# Antibody variants against an XRE-family transcriptional regulator

Our target is a transcriptional regulator with an XRE-family HTH domain, from Pseudomonadota.

Here is its sequence: MDLRTGFGLALRQVRTQKELTQEDFSNVSSRTYLSTLERGLKSPTIDKVDALADVLDVHPLTLLALAYSRTQGIKLTQLLANVLIEAEPFDG

And here is the starting antibody Fv, numbered sequentially along each chain: VH: QVQLVQSGAEVKKPGASVKVSCKASGYISKYSFSNWVRQAPGQGLEWMGEILILLGKTYYDEKFQGRVTMTRDTSISTAYMELSRLRSDDTAVYYCARPGREDPRFPLYWGQGTTVTVSS VL: DIQMTQSPSFLSASVGDRVTITCRASQSVYNNLAWYQQKPEKAPKRLIYKASTLDSGVPSRFSGSGSGTEFTLTISSLQPEDFATYYCQQNYGDENTFGQGTKLEIK

Backbone model:
């Protein structure tokens, strides 16, 4: 599974779990573009990820973590622990 | 260098509880898990569960659900595993283990083991 | 729950032999697999993580391969200190299960 497919699945999962329709994103994305993202046919910009996450009422890192968890086959809690361990020297 | 030092051997009767401690020294990330693995005489390694040190969140093997409790005291760099309602087949060496930096998914540093003997 | 099955359970070999130990998962664990060596009355020692990455200080005669459901540990030229029990472990499922072990004996 590639990252675009993993992102699309994560986006659809969070949207449907929050009981939102694609039309609920109309202020930040066209319905066509959102459908394209959910099908894994395009990569969003960082700014687009941030805007989508705002509508979903989640942190953008939550959406990205779900995408990478699906793409890399790493359970979410382990992935987040790995990121924190890796980031520790940079946090000071 | 990282070292894990466990509490000493224990002899228990059936129905009792045992609490094994594991004190870490050296630098280990607070974001890593402390793992508990046991090995009965002549048998293989059996994963019991793990605890995320920072948050105290636990994940247990289904076999031990309801009998095992894992805790930690971050002020003294110590993790604990308590197993209740002991049976003779709980006789084993109990290990604590922590991952390294390169891949935090898998134990790298192991304690010396704690022998728990359950007999009447 | 993901079950890990090792084969063979016992392996008899001579110094200098090439040996292969197999670990099979009941479902895909991707590359979430490590290999351990254990000698009598000692804690396990990690040899390989991420299915194929050799730990620091582990001799280059050890190698790992595979992904998904089938994994192998290979010792290219067996040495006297390699007689031990070997375990695989997965960290993808809800439980971090070990294989049942492979005891490697001389001859």
């Amino acid at each position: 599974m590639d990252l675009r497919t993993g992102f699309g699945l994560a986006l659809r999962q969070v949207r449907t779990q929050k009981e939102l329709t694609q039309e609920d994103f109309s202020n930040v994305s066209s319905r066509t573009y959102l459908s394209t993202l959910e099908r894994g046919l395009k990569s969003p910009t960082i700014d687009k990820v941030d805007a989508l996450a705002d509508v979903l009422d989640v942190h953008p890192l939550t959406l990205l973590a779900l995408a990478y968890s699906r793409t890399q086959g790493i359970k979410l809690t382990q992935l987040l622990a790995n990121v924190l361990i890796e980031a520790e020297p940079f946090d000071g | 260098q990282v070292q894990l030092v466990q509490s000493g051997a224990e002899v228990k009767k059936p129905g009792a509880s045992v609490k094994v401690s594991c004190k870490a020294s050296g630098y280990i990330s607070k974001y890593s898990f402390s793992n508990w693995v046991r090995q009965a005489p002549g048998q293989g390694l059996e994963w019991m569960g793990e605890i995320l040190i920072l948050l105290g969140k636990t994940y247990y093997d289904e076999k031990f659900q309801g009998r095992v409790t894992m805790t930690r005291d971050t002020s003294i760099s110590t993790a604990y595993m308590e197993l209740s309602r002991l049976r003779s087949d709980d006789t084993a060496v109990y290990y604590c283990a922590r991952p390294g930096r390169e891949d935090p998914r898998f134990p790298l540093y192991w304690g010396q083991g704690t022998t728990v003997t359950v007999s009447s | 729950d993901i079950q890990m099955t090792q084969s063979p359970s016992f392996l008899s070999a001579s110094v200098g032999d090439r040996v292969t130990i197999t670990c099979r998962a009941s479902q895909s664990v991707y590359n979430n697999l490590a290999w351990y060596q254990q000698k009598p009355e000692k804690a396990p020692k990690r040899l390989i993580y991420k299915a194929s990455t050799l730990d620091s200080g582990v001799p280059s005669r050890f190698s790992g391969s595979g992904s998904g459901t089938e994994f192998t540990l290979t010792i290219s030229s067996l040495q006297p200190e390699d007689f031990a029990t070997y375990y695989c472990q997965q960290n993808y499922g809800d439980e971090n299960t070990f294989g049942q072990g492979t005891k490697l004996e001389i001859k």

The structures and binding effects we discuss are all computed estimates, and it would take experiments to confirm them.

## The heavy-chain loops

We begin in CDR-H3, with P to T at heavy-chain position 104. Relative to the parent, meaning the best design so far, the replacement seems to leave predicted complex formation unaffected. Proline rests against the target's N82 and I85. Threonine gives up I85, touches the target's A81 and hydrogen-bonds to its Q78 and N82, while heavy-chain R101 picks up the target's I85 and E88. The added contacts bring no evident advantage, so we keep proline.

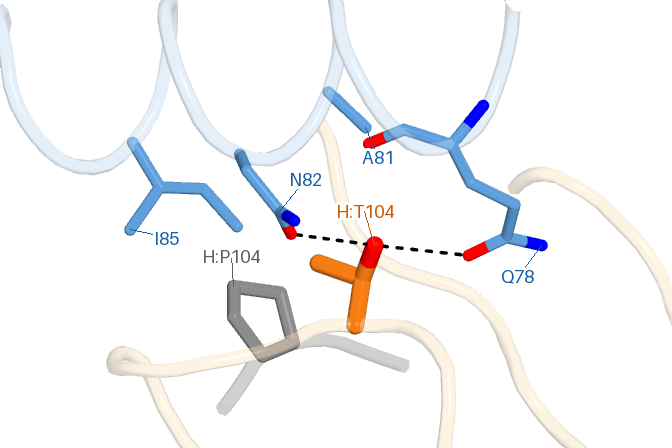
P to T at heavy-chain position 104, with the old side chain gray, the new one orange, and target Q78, A81, N82 and I85 blue. In every panel, a dashed line is a polar contact in that particular model; some don't hold up in repeat predictions, and the text doesn't count them.

Now take Y to I at heavy-chain position 31, in CDR-H1. In the prediction, this change seems to hurt. Tyrosine lies against L84, I85 and E88 on a target helix, and a small branched side chain plausibly cannot cover that surface as a ring does. The variant cannot be placed reliably, so that remains an inference. Tyrosine stays.

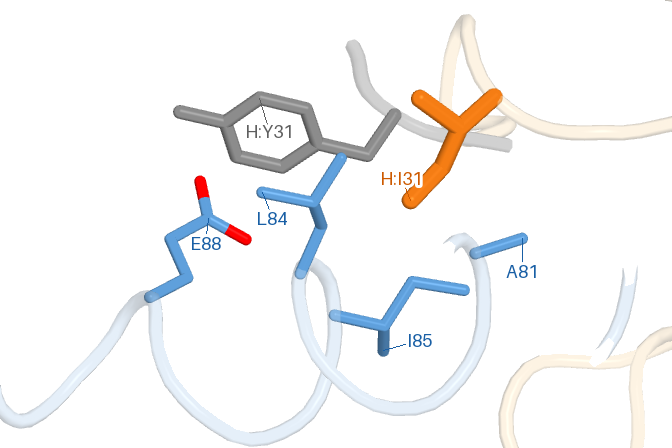
Y to I at heavy-chain position 31, with target A81, L84, I85 and E88.

Back in CDR-H3, we have P to W at heavy-chain position 104. Relative to the parent, the modelled variant probably binds worse. We have no dependable picture of where tryptophan goes. Since threonine is tolerated, the space beside the target's N82 and I85 may suit only compact residues. We stay with proline.

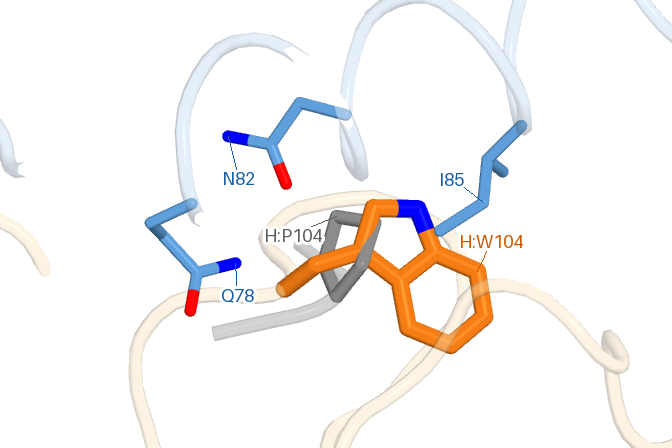
P to W at heavy-chain position 104, with target Q78, N82 and I85.

One residue along comes R to L at heavy-chain position 105. It leaves the antibody a weaker predicted binder. Arginine leans on the target's Q78, while the leucine variant's placement is uncertain. Perhaps a purely hydrophobic side chain is a poor neighbour for that polar amide. The parent is unchanged.

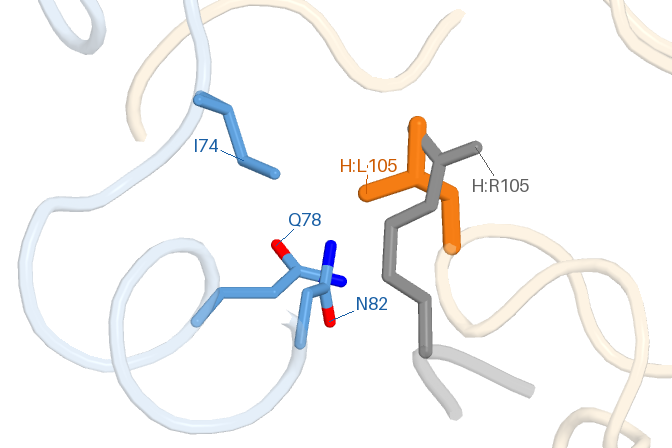
R to L at heavy-chain position 105, with target I74, Q78 and N82.

The next step is in CDR-H2. With L to F at heavy-chain position 54, predicted binding improves. Neither leucine nor phenylalanine keeps a consistent contact with the target, so the contacts do not explain the gain. An indirect effect on the loop's shape is possible. We carry heavy-chain F54 forward in the new parent.

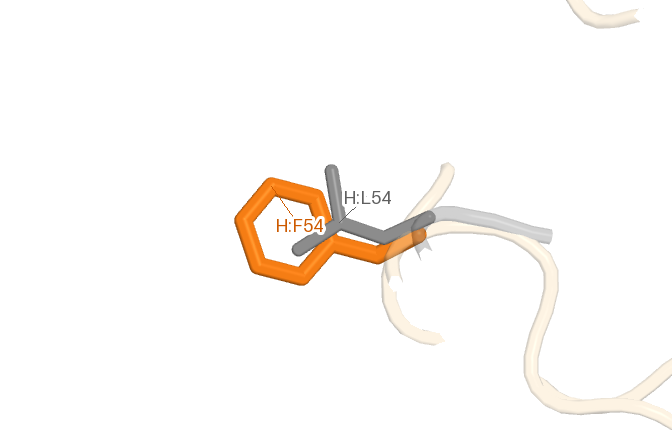
L to F at heavy-chain position 54, with no target residue near enough to be drawn.

## The light chain and the target's loop

Let's cross to CDR-L1. When Y to L at light-chain position 30 is introduced, the complex is predicted to be far tighter. Tyrosine sits against the target's G73, whereas leucine sits against its Q72, and the contacts shift well beyond this spot. Light-chain N32 and G93 lose their hydrogen bonds to the target's G73 and K75, respectively, and light-chain Y92 leaves the target's I74. Meanwhile, heavy-chain F33 and Y59 meet the target's K75, and heavy-chain K57 reaches its T77.

The smaller side chain may let the target settle differently, engaging more of the heavy chain. Light-chain L30 joins the parent.

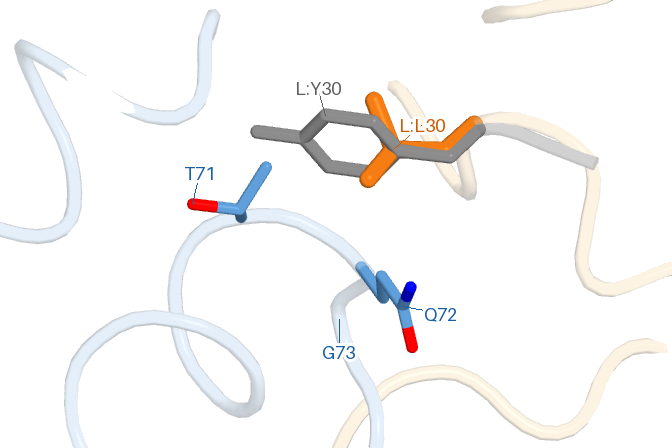
Y to L at light-chain position 30, with the old binder overlaid on the new pose beside target T71, Q72 and G73.

In CDR-L3, consider N to K at light-chain position 91. Relative to the parent, it seems to make no difference to computed complex formation. Asparagine only grazes the target's G73, K75 and Q78. Lysine hydrogen-bonds to that Q78, and heavy-chain Y59 gains contact with the target's T77, but the new positive charge lies close to the target's K75. The gains and the repulsion may cancel. We keep asparagine.

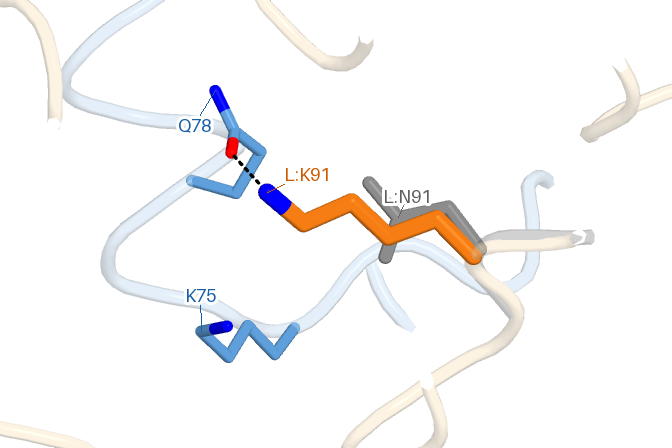
N to K at light-chain position 91, with target K75 and Q78.

What about N to L at light-chain position 32, in CDR-L1? This change seems to hurt predicted binding badly. In the current parent, asparagine hydrogen-bonds to the backbone of the target's Q72. Leucine is similar in size, but its side chain cannot make that bond, and it merely brushes the target's Q72 and G73. That suggests the amide is an important anchor, and it stays.

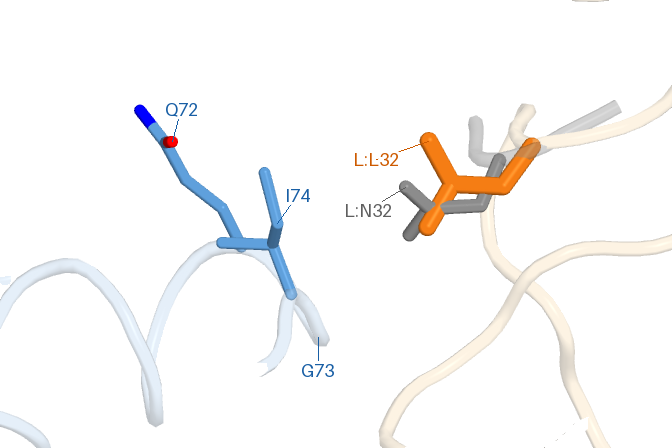
N to L at light-chain position 32, with target Q72, G73 and I74.

## Around the target's K75 and Q78

We return to CDR-H3 for R to Q at heavy-chain position 105. Relative to the parent, this probably binds better, according to the prediction. Arginine by now touches the target's I74 and Q78, and glutamine keeps only Q78. At the target's T77, heavy-chain Y59 takes over from heavy-chain K57.

Recall that leucine does worse here, although in an earlier parent. One reading is that the site likes polarity but has no need for arginine's length or charge. We carry heavy-chain Q105 forward.

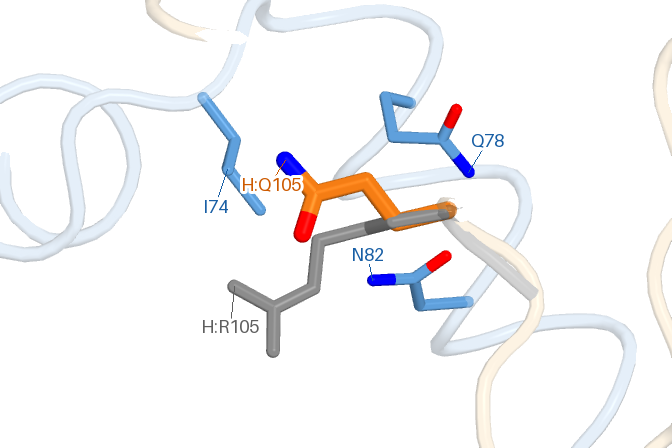
R to Q at heavy-chain position 105, with target I74, Q78 and N82.

Next is D to Y at light-chain position 94, in CDR-L3. It is expected to leave the antibody an equally good binder. Both side chains lie against the target's K75. You might think losing a negative charge beside lysine would be costly, but a ring against the lysine may serve about as well. The parent keeps aspartate.

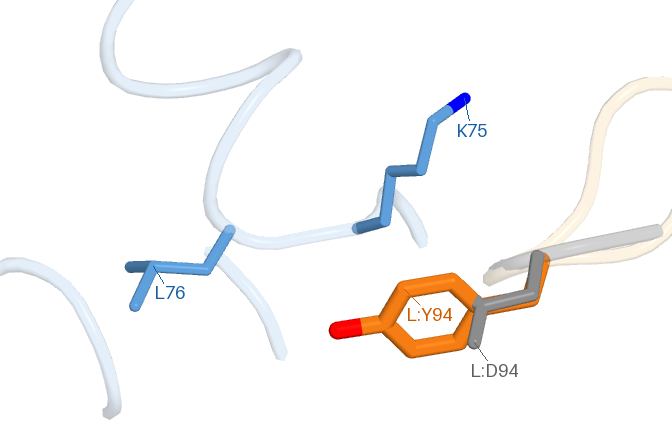
D to Y at light-chain position 94, with target K75 and L76.

Over in CDR-H1, with F to L at heavy-chain position 33, modelled binding weakens. Phenylalanine spreads across the target's K75, T77 and Q78, while leucine hardly reaches its Q78 and A81. Heavy-chain E50, K57 and P104 make new contacts with the target's T77 or Q78. However, that proline loses its backbone hydrogen bond to the target's Q78 and its contact with I85, and heavy-chain R101 loses its salt bridge to the target's E88. The ring may help seat the whole helix, and we retain it.

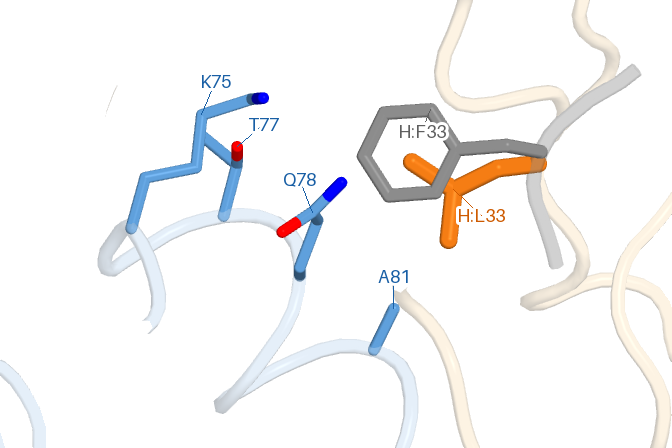
F to L at heavy-chain position 33, with target K75, T77, Q78 and A81.

The same site now gets a polar residue. When F to N at heavy-chain position 33 is introduced, the computed complex is weaker. Asparagine hydrogen-bonds to the target's Q78, but the ring's packing is gone. Heavy-chain Q105 lets go of that Q78, and heavy-chain R101 again loses its salt bridge. Both replacements point to a need for broad, flat coverage here, so phenylalanine remains.

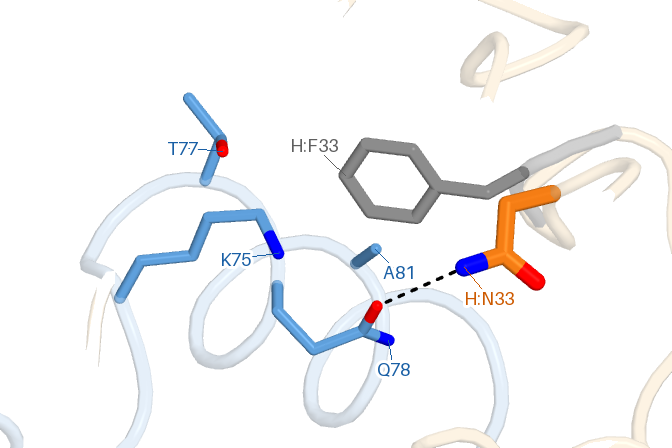
F to N at heavy-chain position 33, with target K75, T77, Q78 and A81.

## The CDR3 loops of both chains

Our next step is Y to W at light-chain position 92. Relative to the parent, it seems to strongly disfavor predicted complex formation. Either ring rests on the target's G73, so the contacts alone don't account for so large a drop. The bulkier indole may fit poorly against the backbone there, or tyrosine's hydroxyl may matter. We keep tyrosine.

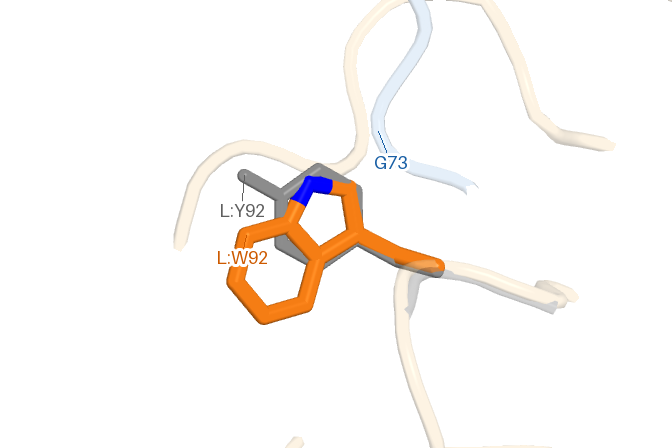
Y to W at light-chain position 92, with target G73.

Now consider R to I at heavy-chain position 101. This change seems to do nothing to computed binding. Arginine makes a salt bridge with the target's E88 and a hydrogen bond to the backbone of its I85. Isoleucine trades these for packing against that I85. Hydrophobic contact may make up for polar bonds that have to compete with water. The parent stands.

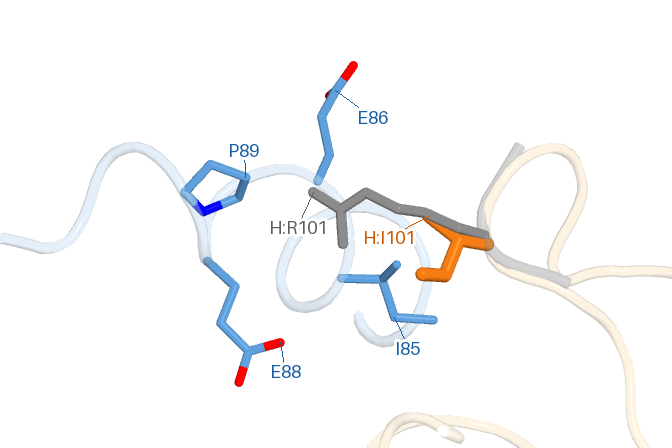
R to I at heavy-chain position 101, with target I85, E86, E88 and P89.

Then comes R to M at heavy-chain position 101. Relative to the parent, the modelled variant probably binds the same. Methionine also drops arginine's polar bonds and settles against the target's I85. A branched and a flexible hydrophobic residue thus give the same answer, which suggests the salt bridge is replaceable. Arginine stays.

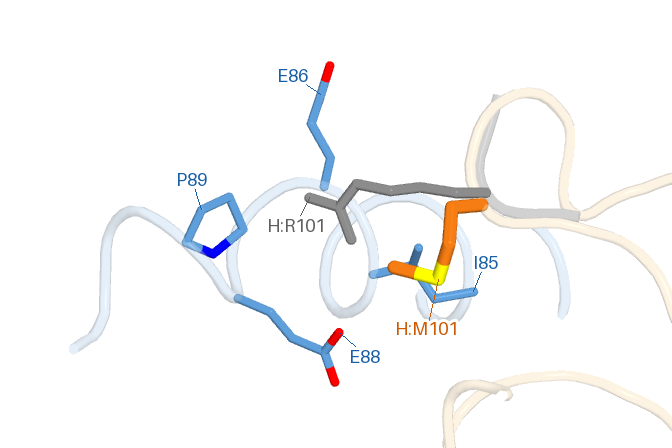
R to M at heavy-chain position 101, with target I85, E86, E88 and P89.

We revisit CDR-L3 with N to S at light-chain position 91. The prediction is that this leaves the antibody an equally good binder. Asparagine skims the target's G73, K75 and Q78, and serine skims its G73 and I74. With lysine also tolerated, this position appears to contribute little. We keep asparagine.

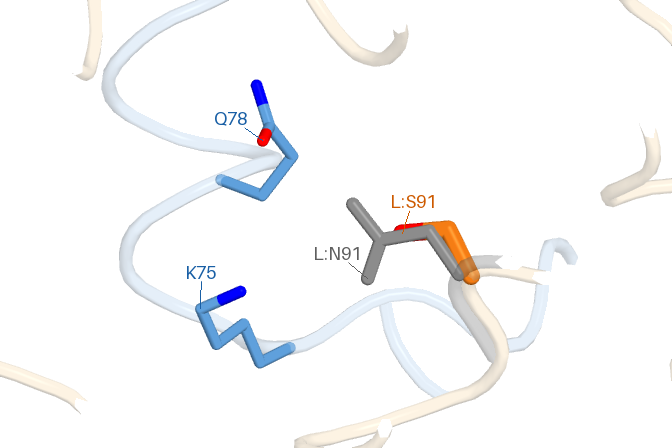
N to S at light-chain position 91, with target K75 and Q78.

## The whole interface

The best design of the series combines L to F at heavy-chain position 54, Y to L at light-chain position 30, and R to Q at heavy-chain position 105. It is predicted to bind far better than the start, and its interface is modelled with moderate confidence.

Here is its sequence: VH: QVQLVQSGAEVKKPGASVKVSCKASGYISKYSFSNWVRQAPGQGLEWMGEILIFLGKTYYDEKFQGRVTMTRDTSISTAYMELSRLRSDDTAVYYCARPGREDPQFPLYWGQGTTVTVSS VL: DIQMTQSPSFLSASVGDRVTITCRASQSVLNNLAWYQQKPEKAPKRLIYKASTLDSGVPSRFSGSGSGTEFTLTISSLQPEDFATYYCQQNYGDENTFGQGTKLEIK

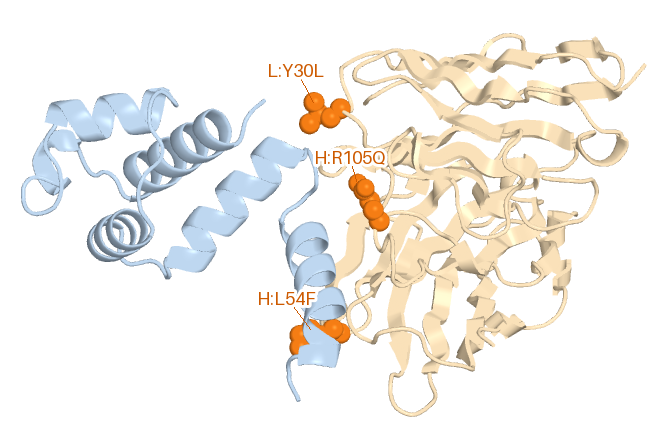
The whole final complex, with the target pale blue, the binder pale orange, and side chains that differ from the start as orange spheres.

So what does this target want from a binder? At its Q72 and G73, where a helix gives way to a loop, the predictions favor leucine over tyrosine at light-chain position 30, a hydrogen-bonding asparagine at light-chain 32, and tyrosine at light-chain 92. These positions show the largest effects.

Along the target's stretch from K75 to E88, the predictions favor aromatic rings at heavy-chain positions 31 and 33, a compact residue at heavy-chain 104, and neutral, polar glutamine at heavy-chain 105. Phenylalanine is also preferred at heavy-chain 54, for reasons that remain unclear. Heavy-chain Y27, S29, E50 and Y59 add polar contacts, though no step tests them. Heavy-chain 101 and light-chain 91 and 94 tolerate the alternatives we have seen.

The predictions argue against tryptophan at light-chain 92 or heavy-chain 104, against leucine at light-chain 32 or heavy-chain 105, and against trading the rings at heavy-chain 31 and 33 for smaller side chains.